Minibinder design against a bacterial DUF438 domain-containing protein

The starting design is an 88-residue minibinder that meets its target, a bacterial DUF438 domain-containing protein, mainly through two helices and the loop that follows them. All structures and binding effects described here are computed, not measured in a laboratory.

Target sequence: MANHVVGVLRHIRRGDVTMIEKLSKEQLEGILEAVPVEISFVDENDLVRFWNKHETRIFKRPISVIGKSVQNCHPKRSVDKVNQILSDFKEGKRDSAEFWINLGERKIYLRYFAVRDKAGRYLGTLEATQDITEIKKIEGEKRLLEY

Starting design: GNEDADEIFELLFDLKDAGSDADELVDPLYEMYSEANSGDPDLPDEVNVEFEYEGESYSASYSSSSNRYSFSPNLLATLRAALERARQ

Predicted structure:
């Protein structure tokens, strides 16, 4: 009886919240800047709340876009598509969308992900953007520190 | 030049937030920003805007092949002055 209760409590406490709380703000910011993907996050009200890669972004995000509707980052000709994706995520019709474009010689891979809590409630949308030009060329294996 | 683009777009959005009445400055720069930074598959290879503000002509361009911007004449002082006025 007691061992089962202790086991459940340890599992619950190891789960979800404490890992993020163990990071300093500097560590969290550094991790997000080090991730080799441009990300941005809009909340359930379509407001821009976060983006990383302040120095190296392909698609620029001024600090002043924080707290503004994501539609303010898109030309009028594309806003309908943005709104359709957001609506589909909010209604549960899909959980991701992807496309890719050429930017000169580079291949840019864009993905949108619905972000949901454990109960499935929509929290917002994550955009992930990556230059995959060199990734597409990888062949064979390269061992760590081998070169 | 291109190194000014990040500050230009910060000032642009600050100016929009302040409720500036400088639409002839804000609107074309916002159009260029949104065209260049949307990731839209229909984005043309170049985005070019030309406009006049307070009697002076400006040209702004973006090339997708290089991911670089050009501004002529330089917009930093113009945007800073417009923002200062908007915040009064």
């Amino acid at each position: 009886m007691a061992n089962h209760v202790v086991g459940v409590l340890r599992h619950i406490r190891r789960g979800d919240v404490t890992m993020i709380e163990k990071l300093s703000k500097e560590q969290l910011e550094g991790i997000l800047e080090a991730v080799p993907v441009e990300i941005s996050f809009v909340d359930e009200n379509d407001l821009v709340r976060f983006w990383n890669k302040h120095e190296t972004r392909i698609f620029k995000r001024p600090i002043s876009v924080i707290g503004k509707s994501v539609q303010n980052c898109h030309p009028k000709r594309s806003v309908d598509k943005v709104n359709q994706i957001l609506s589909d995520f909010k209604e549960g019709k899909r959980d991701s969308a992807e496309f890719w474009i050429n930017l000169g010689e580079r291949k840019i891979y864009l993905r949108y992900f619905a972000v949901r809590d454990k109960a499935g409630r929509y929290l917002g949308t994550l955009e992930a953007t990556q230059d995959i030009t060199e990734i597409k060329k990888i062949e064979g294996e390269k061992r760590l520190l081998e070169y | 030049g291109n190194e000014d683009a990040d500050e230009i777009f910060e000032l642009l959005f600050d100016l929009k937030d302040a409720g500036s009445d400088a639409d002839e400055l804000v609107d074309p720069l916002y159009e260029m920003y949104s065209e260049a930074n949307s990731g839209d598959p229909d984005l043309p290879d170049e985005v070019n805007v030309e406009f006049e503000y307070e009697g002076e002509s400006y040209s702004a361009s973006y090339s997708s092949s290089s991911n670089r911007y050009s501004f002529s004449p330089n917009l930093l002082a113009t945007l800073r002055a417009a923002l200062e006025r908007a915040r009064q």

The binder's first helix runs along target residues 60 to 68. Its Asp6 and Asp17 form salt bridges with target Lys60 and Lys68, while its Phe13 covers target Pro62 and Val65. From the second helix, binder Tyr33 and Asn37 hydrogen-bond to the backbone of target Lys60, and binder Glu35 pairs with target Arg77. In the loop beyond, binder Pro41 rests against target Phe99 and Ile101. Every mutation below is in the binder and is made in the best design so far, called the working design.

Candidate 1. S34F, placed in the starting design, is predicted to be strongly unfavorable to binding. Binder Ser34, in the second helix, sits against target Pro75, and with phenylalanine there the complex cannot be modelled reliably. The likely reason is that the helix lies too close to the target to admit a ring. The starting design stays.

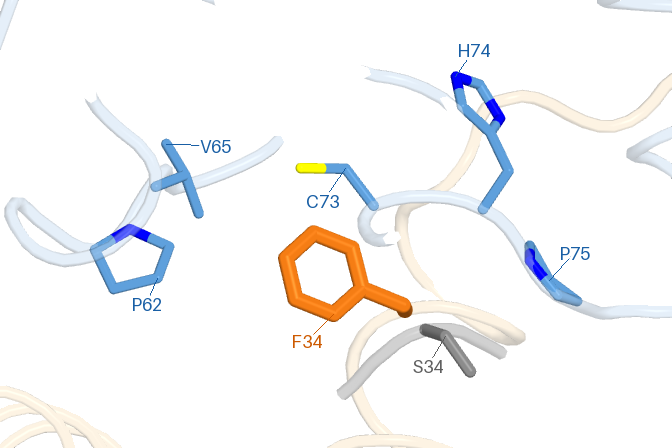
S34F beside target Cys73, His74 and Pro75, with the old side chain in gray, the new one in orange and target residues in blue. Dashes in these pictures mark polar contacts in a single prediction; the description keeps to bonds found in a majority of the models.

Candidate 2. With F13H+D42Q, the predicted association with the target deteriorates. Binder Phe13 covers target Pro62 and Val65, whereas Asp42, in the binder's loop, has no consistent partner. The variant's placement is uncertain, so its contacts are unknown. A smaller, polar histidine plausibly suits that nonpolar patch less well, but the two mutations are not separated. Neither is kept.

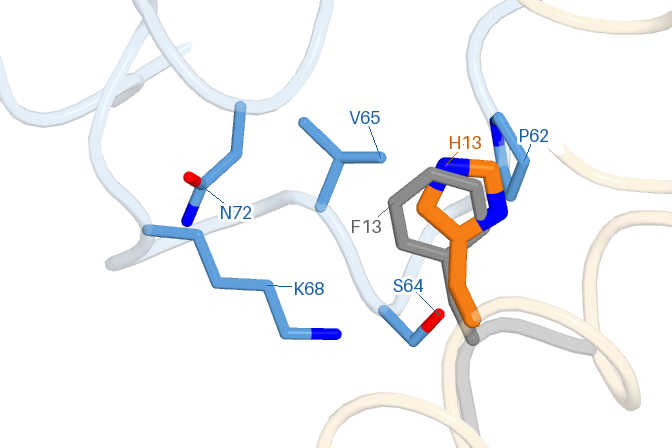
F13H with target Pro62, Ser64, Val65, Lys68 and Asn72.

Candidate 3. Relative to the working design, S34A+P41H is predicted to favor complex formation. Binder Ala34 keeps the serine's contact with target Pro75 and adds target His74, consistent with a tight spot that suits a methyl group. Binder His41 gives up the proline's fit against target Phe99 and only grazes target Ile101, while neighboring binder Asp40 comes to rest on target Ser78. Removing the proline may let the loop settle differently, though the gain cannot be assigned to either mutation. Both enter the working design.

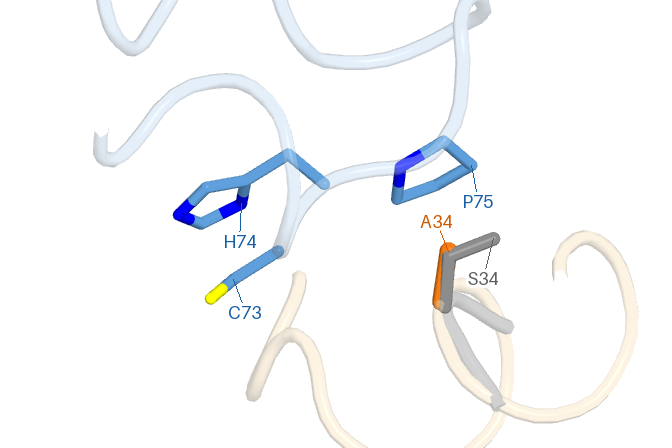
S34A with target Cys73, His74 and Pro75.

Candidate 4. The L43Y+Y69V change is expected to hurt binding. In the binder's loop, Leu43 lies against target Ile101, but the tyrosine merely brushes target Asn102. On the binder's third strand, valine no longer reaches target Lys60 as Tyr69 does, and binder Phe9 loses that lysine too. Binder Asn67 picks it up, and binder Tyr30 gains a hydrogen bond to the backbone of target Gln71, apparently without making up for the lost nonpolar contact. The pair is dropped.

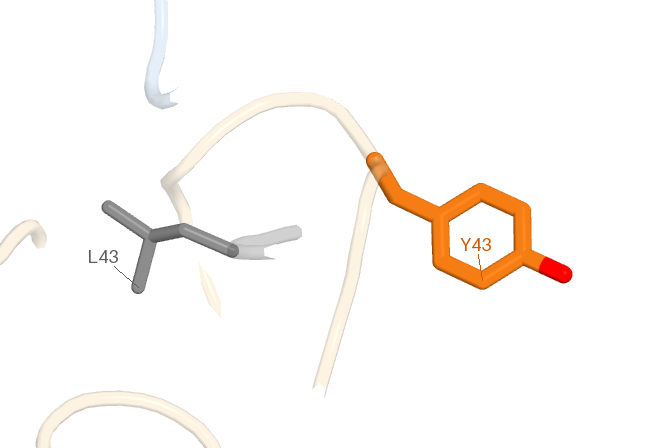
L43Y, with the old binder laid onto the new pose and no target residue near enough to draw.

Candidate 5. In the models, E10I+D40W is unfavorable to binding. In the first helix, binder Ile10 still touches target Pro62 and Ile63, and its backbone bonds to target Ser64, but it cannot make the glutamate's hydrogen bond to the backbone of target Ile63. Binder Trp40 trades the aspartate's bond with target Ser78 for bonds to target His74 and Tyr112, and also reaches target Val82 and Ile85. Despite this broader contact, losing either carboxylate, or accommodating the bulky ring, may cost more than is gained. Neither mutation is kept.

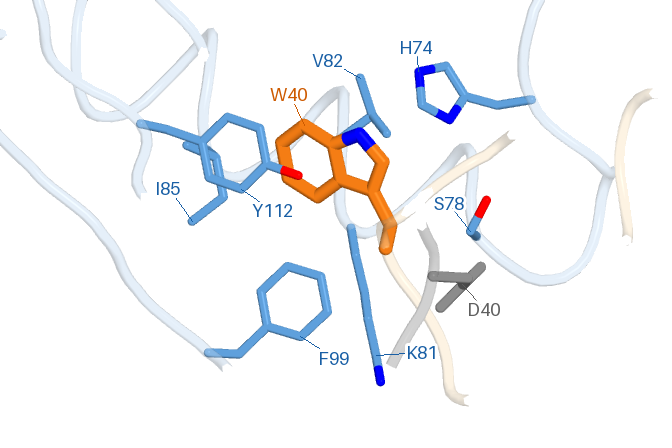
D40W among target His74, Ser78, Val82, Ile85 and Tyr112.

Candidate 6. With G39I+S64Y, modelled association deteriorates. Binder Gly39 only skims a largely nonpolar patch, and isoleucine settles into it against target Phe59, Phe99, Leu110 and Tyr112. In a later loop, binder Tyr64 leans on target Leu103 but lacks the serine's backbone-to-backbone bond with target Gly104. Binder Asp40 also loses its bond to target Ser78, and binder Tyr30 its packing against target Asn72. Filling the patch may displace the surrounding interface, although either mutation could be responsible. The working design is unchanged.

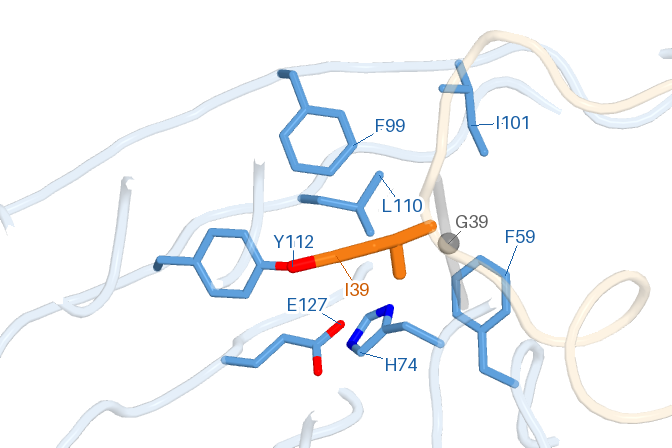
G39I facing target Phe59, Phe99, Leu110 and Tyr112.

Candidate 7. Y33L+N67D is predicted to strongly disfavor complex formation. Binder Tyr33 bonds to the backbone of target Lys60 and lies against target Pro62. Binder Asn67, on the third strand, bonds to the backbone of target Ile58 and touches target Leu103. The variant has no dependable modelled position. Leucine has no hydroxyl and aspartate cannot donate a hydrogen bond as asparagine does, so both links to the target backbone are probably lost. Both mutations are discarded.

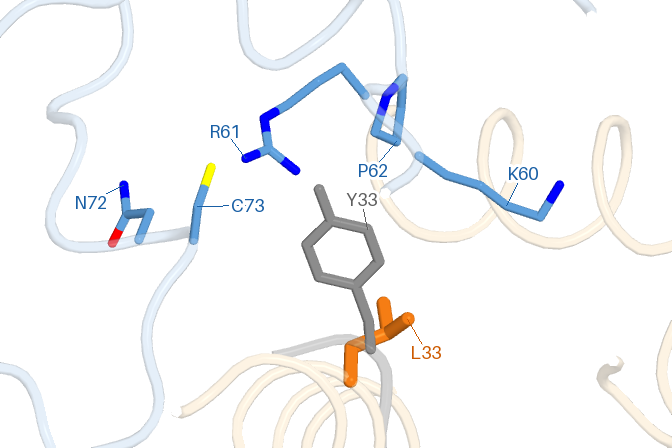
Y33L in the variant laid onto the earlier design's pose, with target Lys60, Arg61, Pro62, Asn72 and Cys73.

Candidate 8. The Y33K+N37D change badly hurts predicted binding. Binder Asn37, one helical turn from Tyr33, contacts target Phe59, bonds to the backbone of target Lys60, and uses its own backbone to bond to target Arg61. Again no trustworthy arrangement emerges. The mutations probably put charges where neutral groups meet the target backbone, and they remove the ring beside target Pro62. Tyr33 is replaced in both this candidate and the last, which suggests it matters without isolating it. Neither mutation is kept.

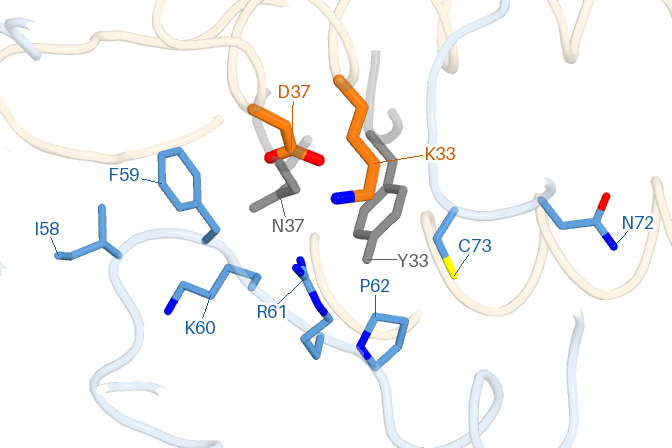
N37D and Y33K with target Phe59, Lys60, Arg61 and Pro62.

Candidate 9. A36T, placed in the working design, is computed to be favorable to binding. Binder residue 36, late in the second helix, makes only glancing contact with target Phe59 as either alanine or threonine, so its contacts do not explain the gain. An indirect effect on the adjoining loop is possible. Thr36 is carried forward.

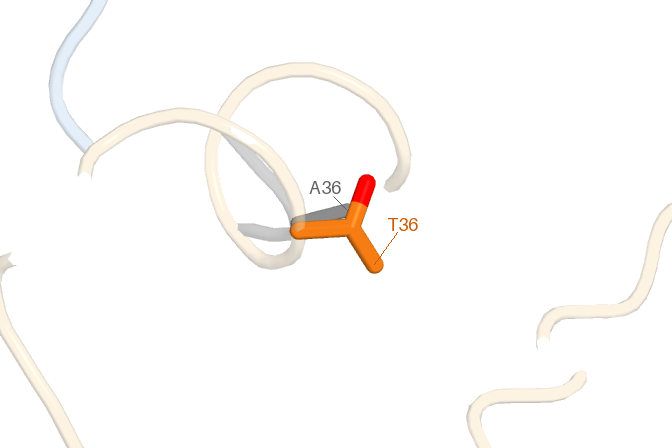
A36T, with no target residue close enough to be drawn.

Candidate 10. With A5N+H41D, association is predicted to deteriorate. Binder Ala5, in the first helix, touches target Lys60, while the asparagine finds no lasting partner. In the current working design, binder His41 hydrogen-bonds to target Arg77 and Ser78. Aspartate instead forms a salt bridge with target Lys81 and touches target Phe99. Binder Asp42 switches from the backbone of target Asn102 to target Arg77, and binder Asn67 and Tyr69 lose target Leu103 and Lys60, respectively. The new salt bridges apparently do not repay these losses, and the pair is dropped.

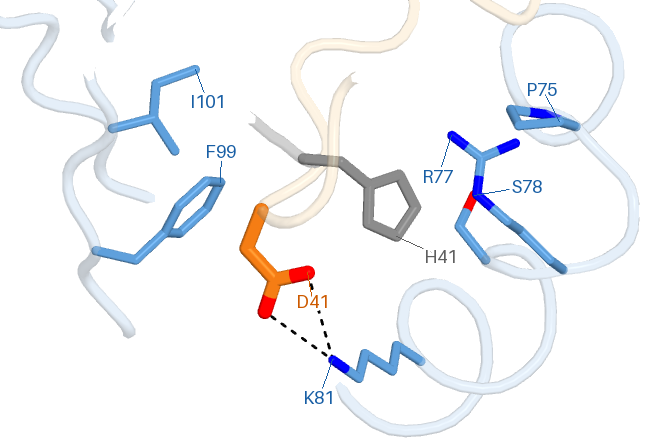
H41D with target Arg77, Ser78, Lys81 and Phe99.

Candidate 11. Relative to the working design, D40N+H41Y is expected to disfavor complex formation. Binder Asp40 bonds to target His74 and Ser78, but the neutral asparagine keeps only the serine. Binder Tyr41 loses the histidine's bonds to target Arg77 and Ser78 and makes only faint contact nearby. Thinning this polar network is a plausible cause, with each mutation's share unknown. Neither is kept.

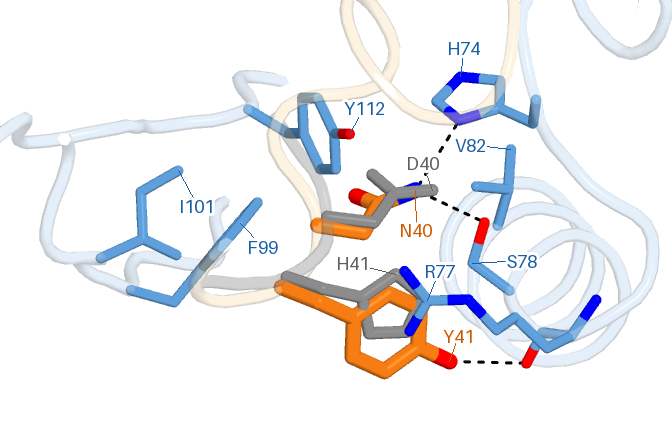
D40N and H41Y with target His74, Arg77, Ser78 and Ile101.

Candidate 12. The A5M+L43F change is predicted to hurt binding severely. Binder Ala5 touches target Lys60, and binder Leu43 now lies against target Leu103. With both enlarged, the binder cannot be placed with confidence. Crowding is a reasonable guess, and would fit the result with Tyr43 in candidate 4, but neither ring is tested alone. The working design stays.

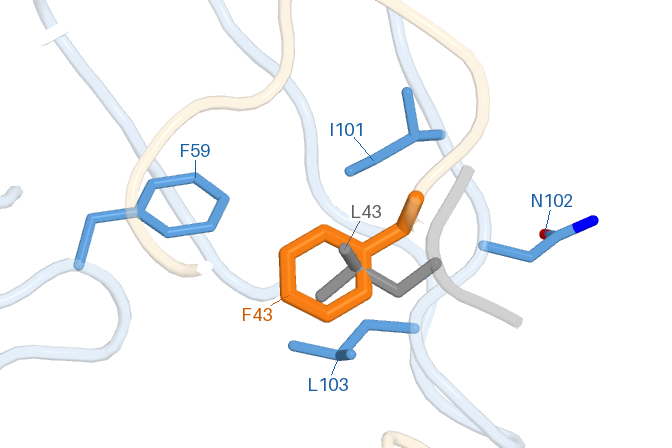
L43F with target Phe59, Ile101, Asn102 and Leu103.

Candidate 13. D42W appears unfavorable to binding in the prediction. Binder Asp42 sits against target Asn102 and bonds to its backbone, while tryptophan makes no stable contact. The loss probably reflects trading a short hydrogen-bond acceptor for a large ring with nothing to rest on. Asp42 is retained.

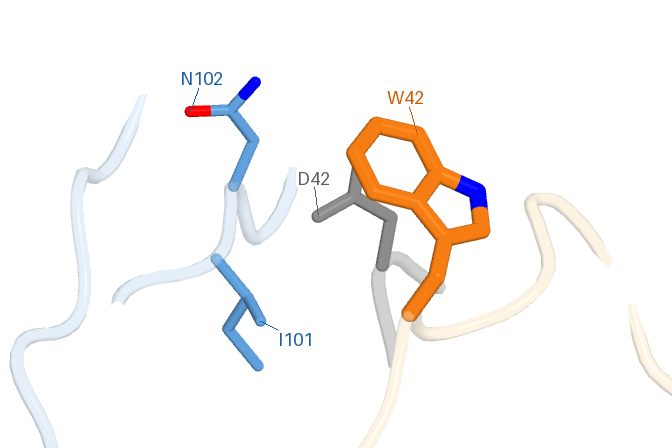
D42W beside target Ile101 and Asn102.

Candidate 14. With D17Q, predicted association holds about level. Glutamine at this first-helix position still touches target Lys68 but gives up the aspartate's salt bridge. That charge pair seems to contribute little, as is common when water can reach it. The mutation is not adopted.

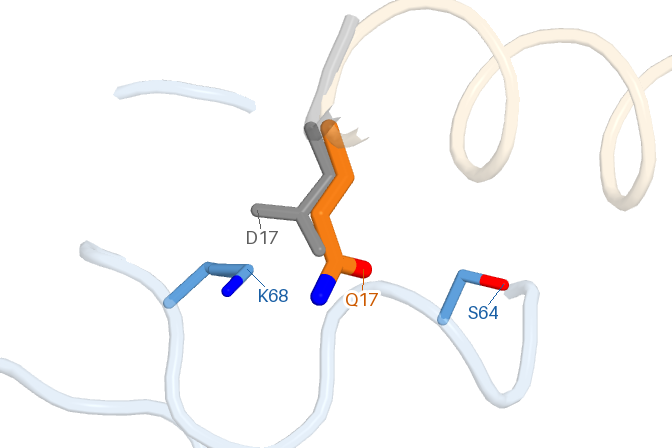
D17Q with target Ser64 and Lys68.

Candidate 15. D14F leaves modelled complex formation essentially unaffected. Binder Asp14, in the first helix, hydrogen-bonds to target Ser64, and phenylalanine simply rests against that serine. Either the bond is worth little or the ring's contact offsets its loss. Asp14 stays.

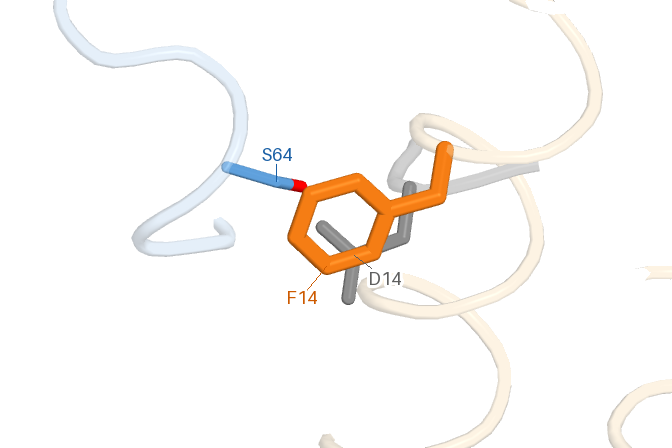
D14F beside target Ser64.

Candidate 16. The D14H change is roughly neutral for predicted binding. Histidine likewise replaces the hydrogen bond to target Ser64 with simple contact. Similar results for an acid, a nonpolar ring and a polar ring suggest a tolerant position. The working design again keeps Asp14.

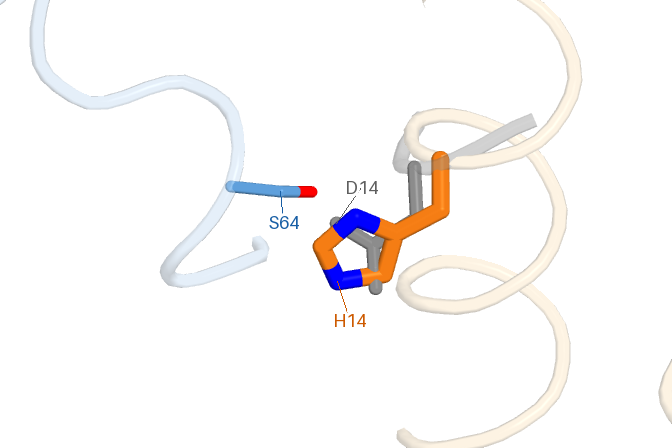
D14H beside target Ser64.

Candidate 17. E10D+L43A, placed in the working design, is predicted to be favorable to binding. The shorter binder Asp10 keeps its hydrogen bonds to the backbone of target Ile63 and Ser64 and its contact with target Pro62. It gives up packing against target Ile63, and its own backbone takes over the bond to the side chain of target Ser64. Binder Ala43 still touches target Leu103 and adds a backbone-to-backbone bond with target Asn102. Binder Phe9 and Phe13 gain target Pro62 and Asn72, respectively. Shorter side chains may let the binder sit closer, though their separate effects are unknown. Both are kept.

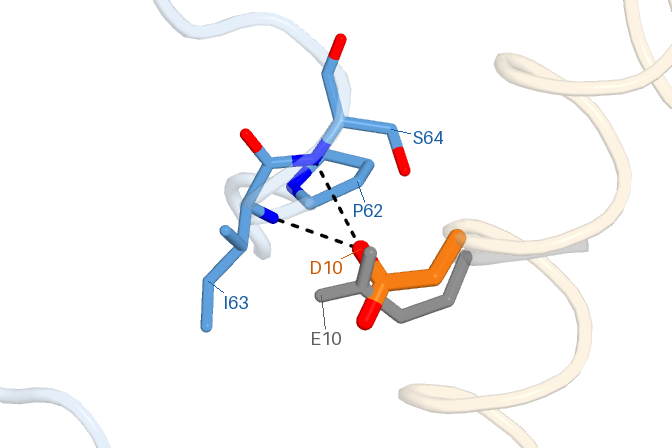
E10D with target Pro62, Ile63 and Ser64.

The best design overall is candidate 17, which carries E10D+S34A+A36T+P41H+L43A. Its predicted binding is far better than that of the starting design, and its interface is modelled with confidence.

Final design: GNEDADEIFDLLFDLKDAGSDADELVDPLYEMYAETNSGDHDAPDEVNVEFEYEGESYSASYSSSSNRYSFSPNLLATLRAALERARQ

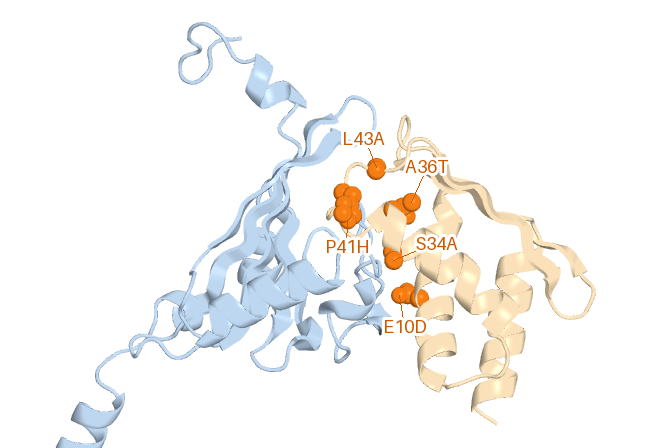
The final complex, with the target in pale blue, the binder in pale orange and the side chains that differ from the start as orange spheres.

The predictions favor a binder that combines hydrogen bonds to the backbone of target residues 58 to 64 with aromatic cover for target Pro62. Binder Asp10, Tyr33, Asn37 and Asn67 supply the bonds, and binder Phe9, Phe13 and Tyr33 the cover. They favor small side chains at binder position 34, against target His74 and Pro75, and at position 43, beside target Asn102 and Leu103. In the loop they favor a polar set: binder Asp40 and His41 toward target His74, Arg77 and Ser78, and binder Asp42 toward the backbone of target Asn102. Threonine is preferred to alanine at binder position 36 for no evident reason, while positions 14 and 17 tolerate the replacements tried.

The clearest things to avoid, according to the models, are phenylalanine at binder position 34 and tryptophan at 42. Paired mutations also argue, less directly, against bulk at binder positions 39, 40 and 43, against replacing Tyr33, and against adding nonpolar contact or salt bridges at the expense of existing hydrogen bonds.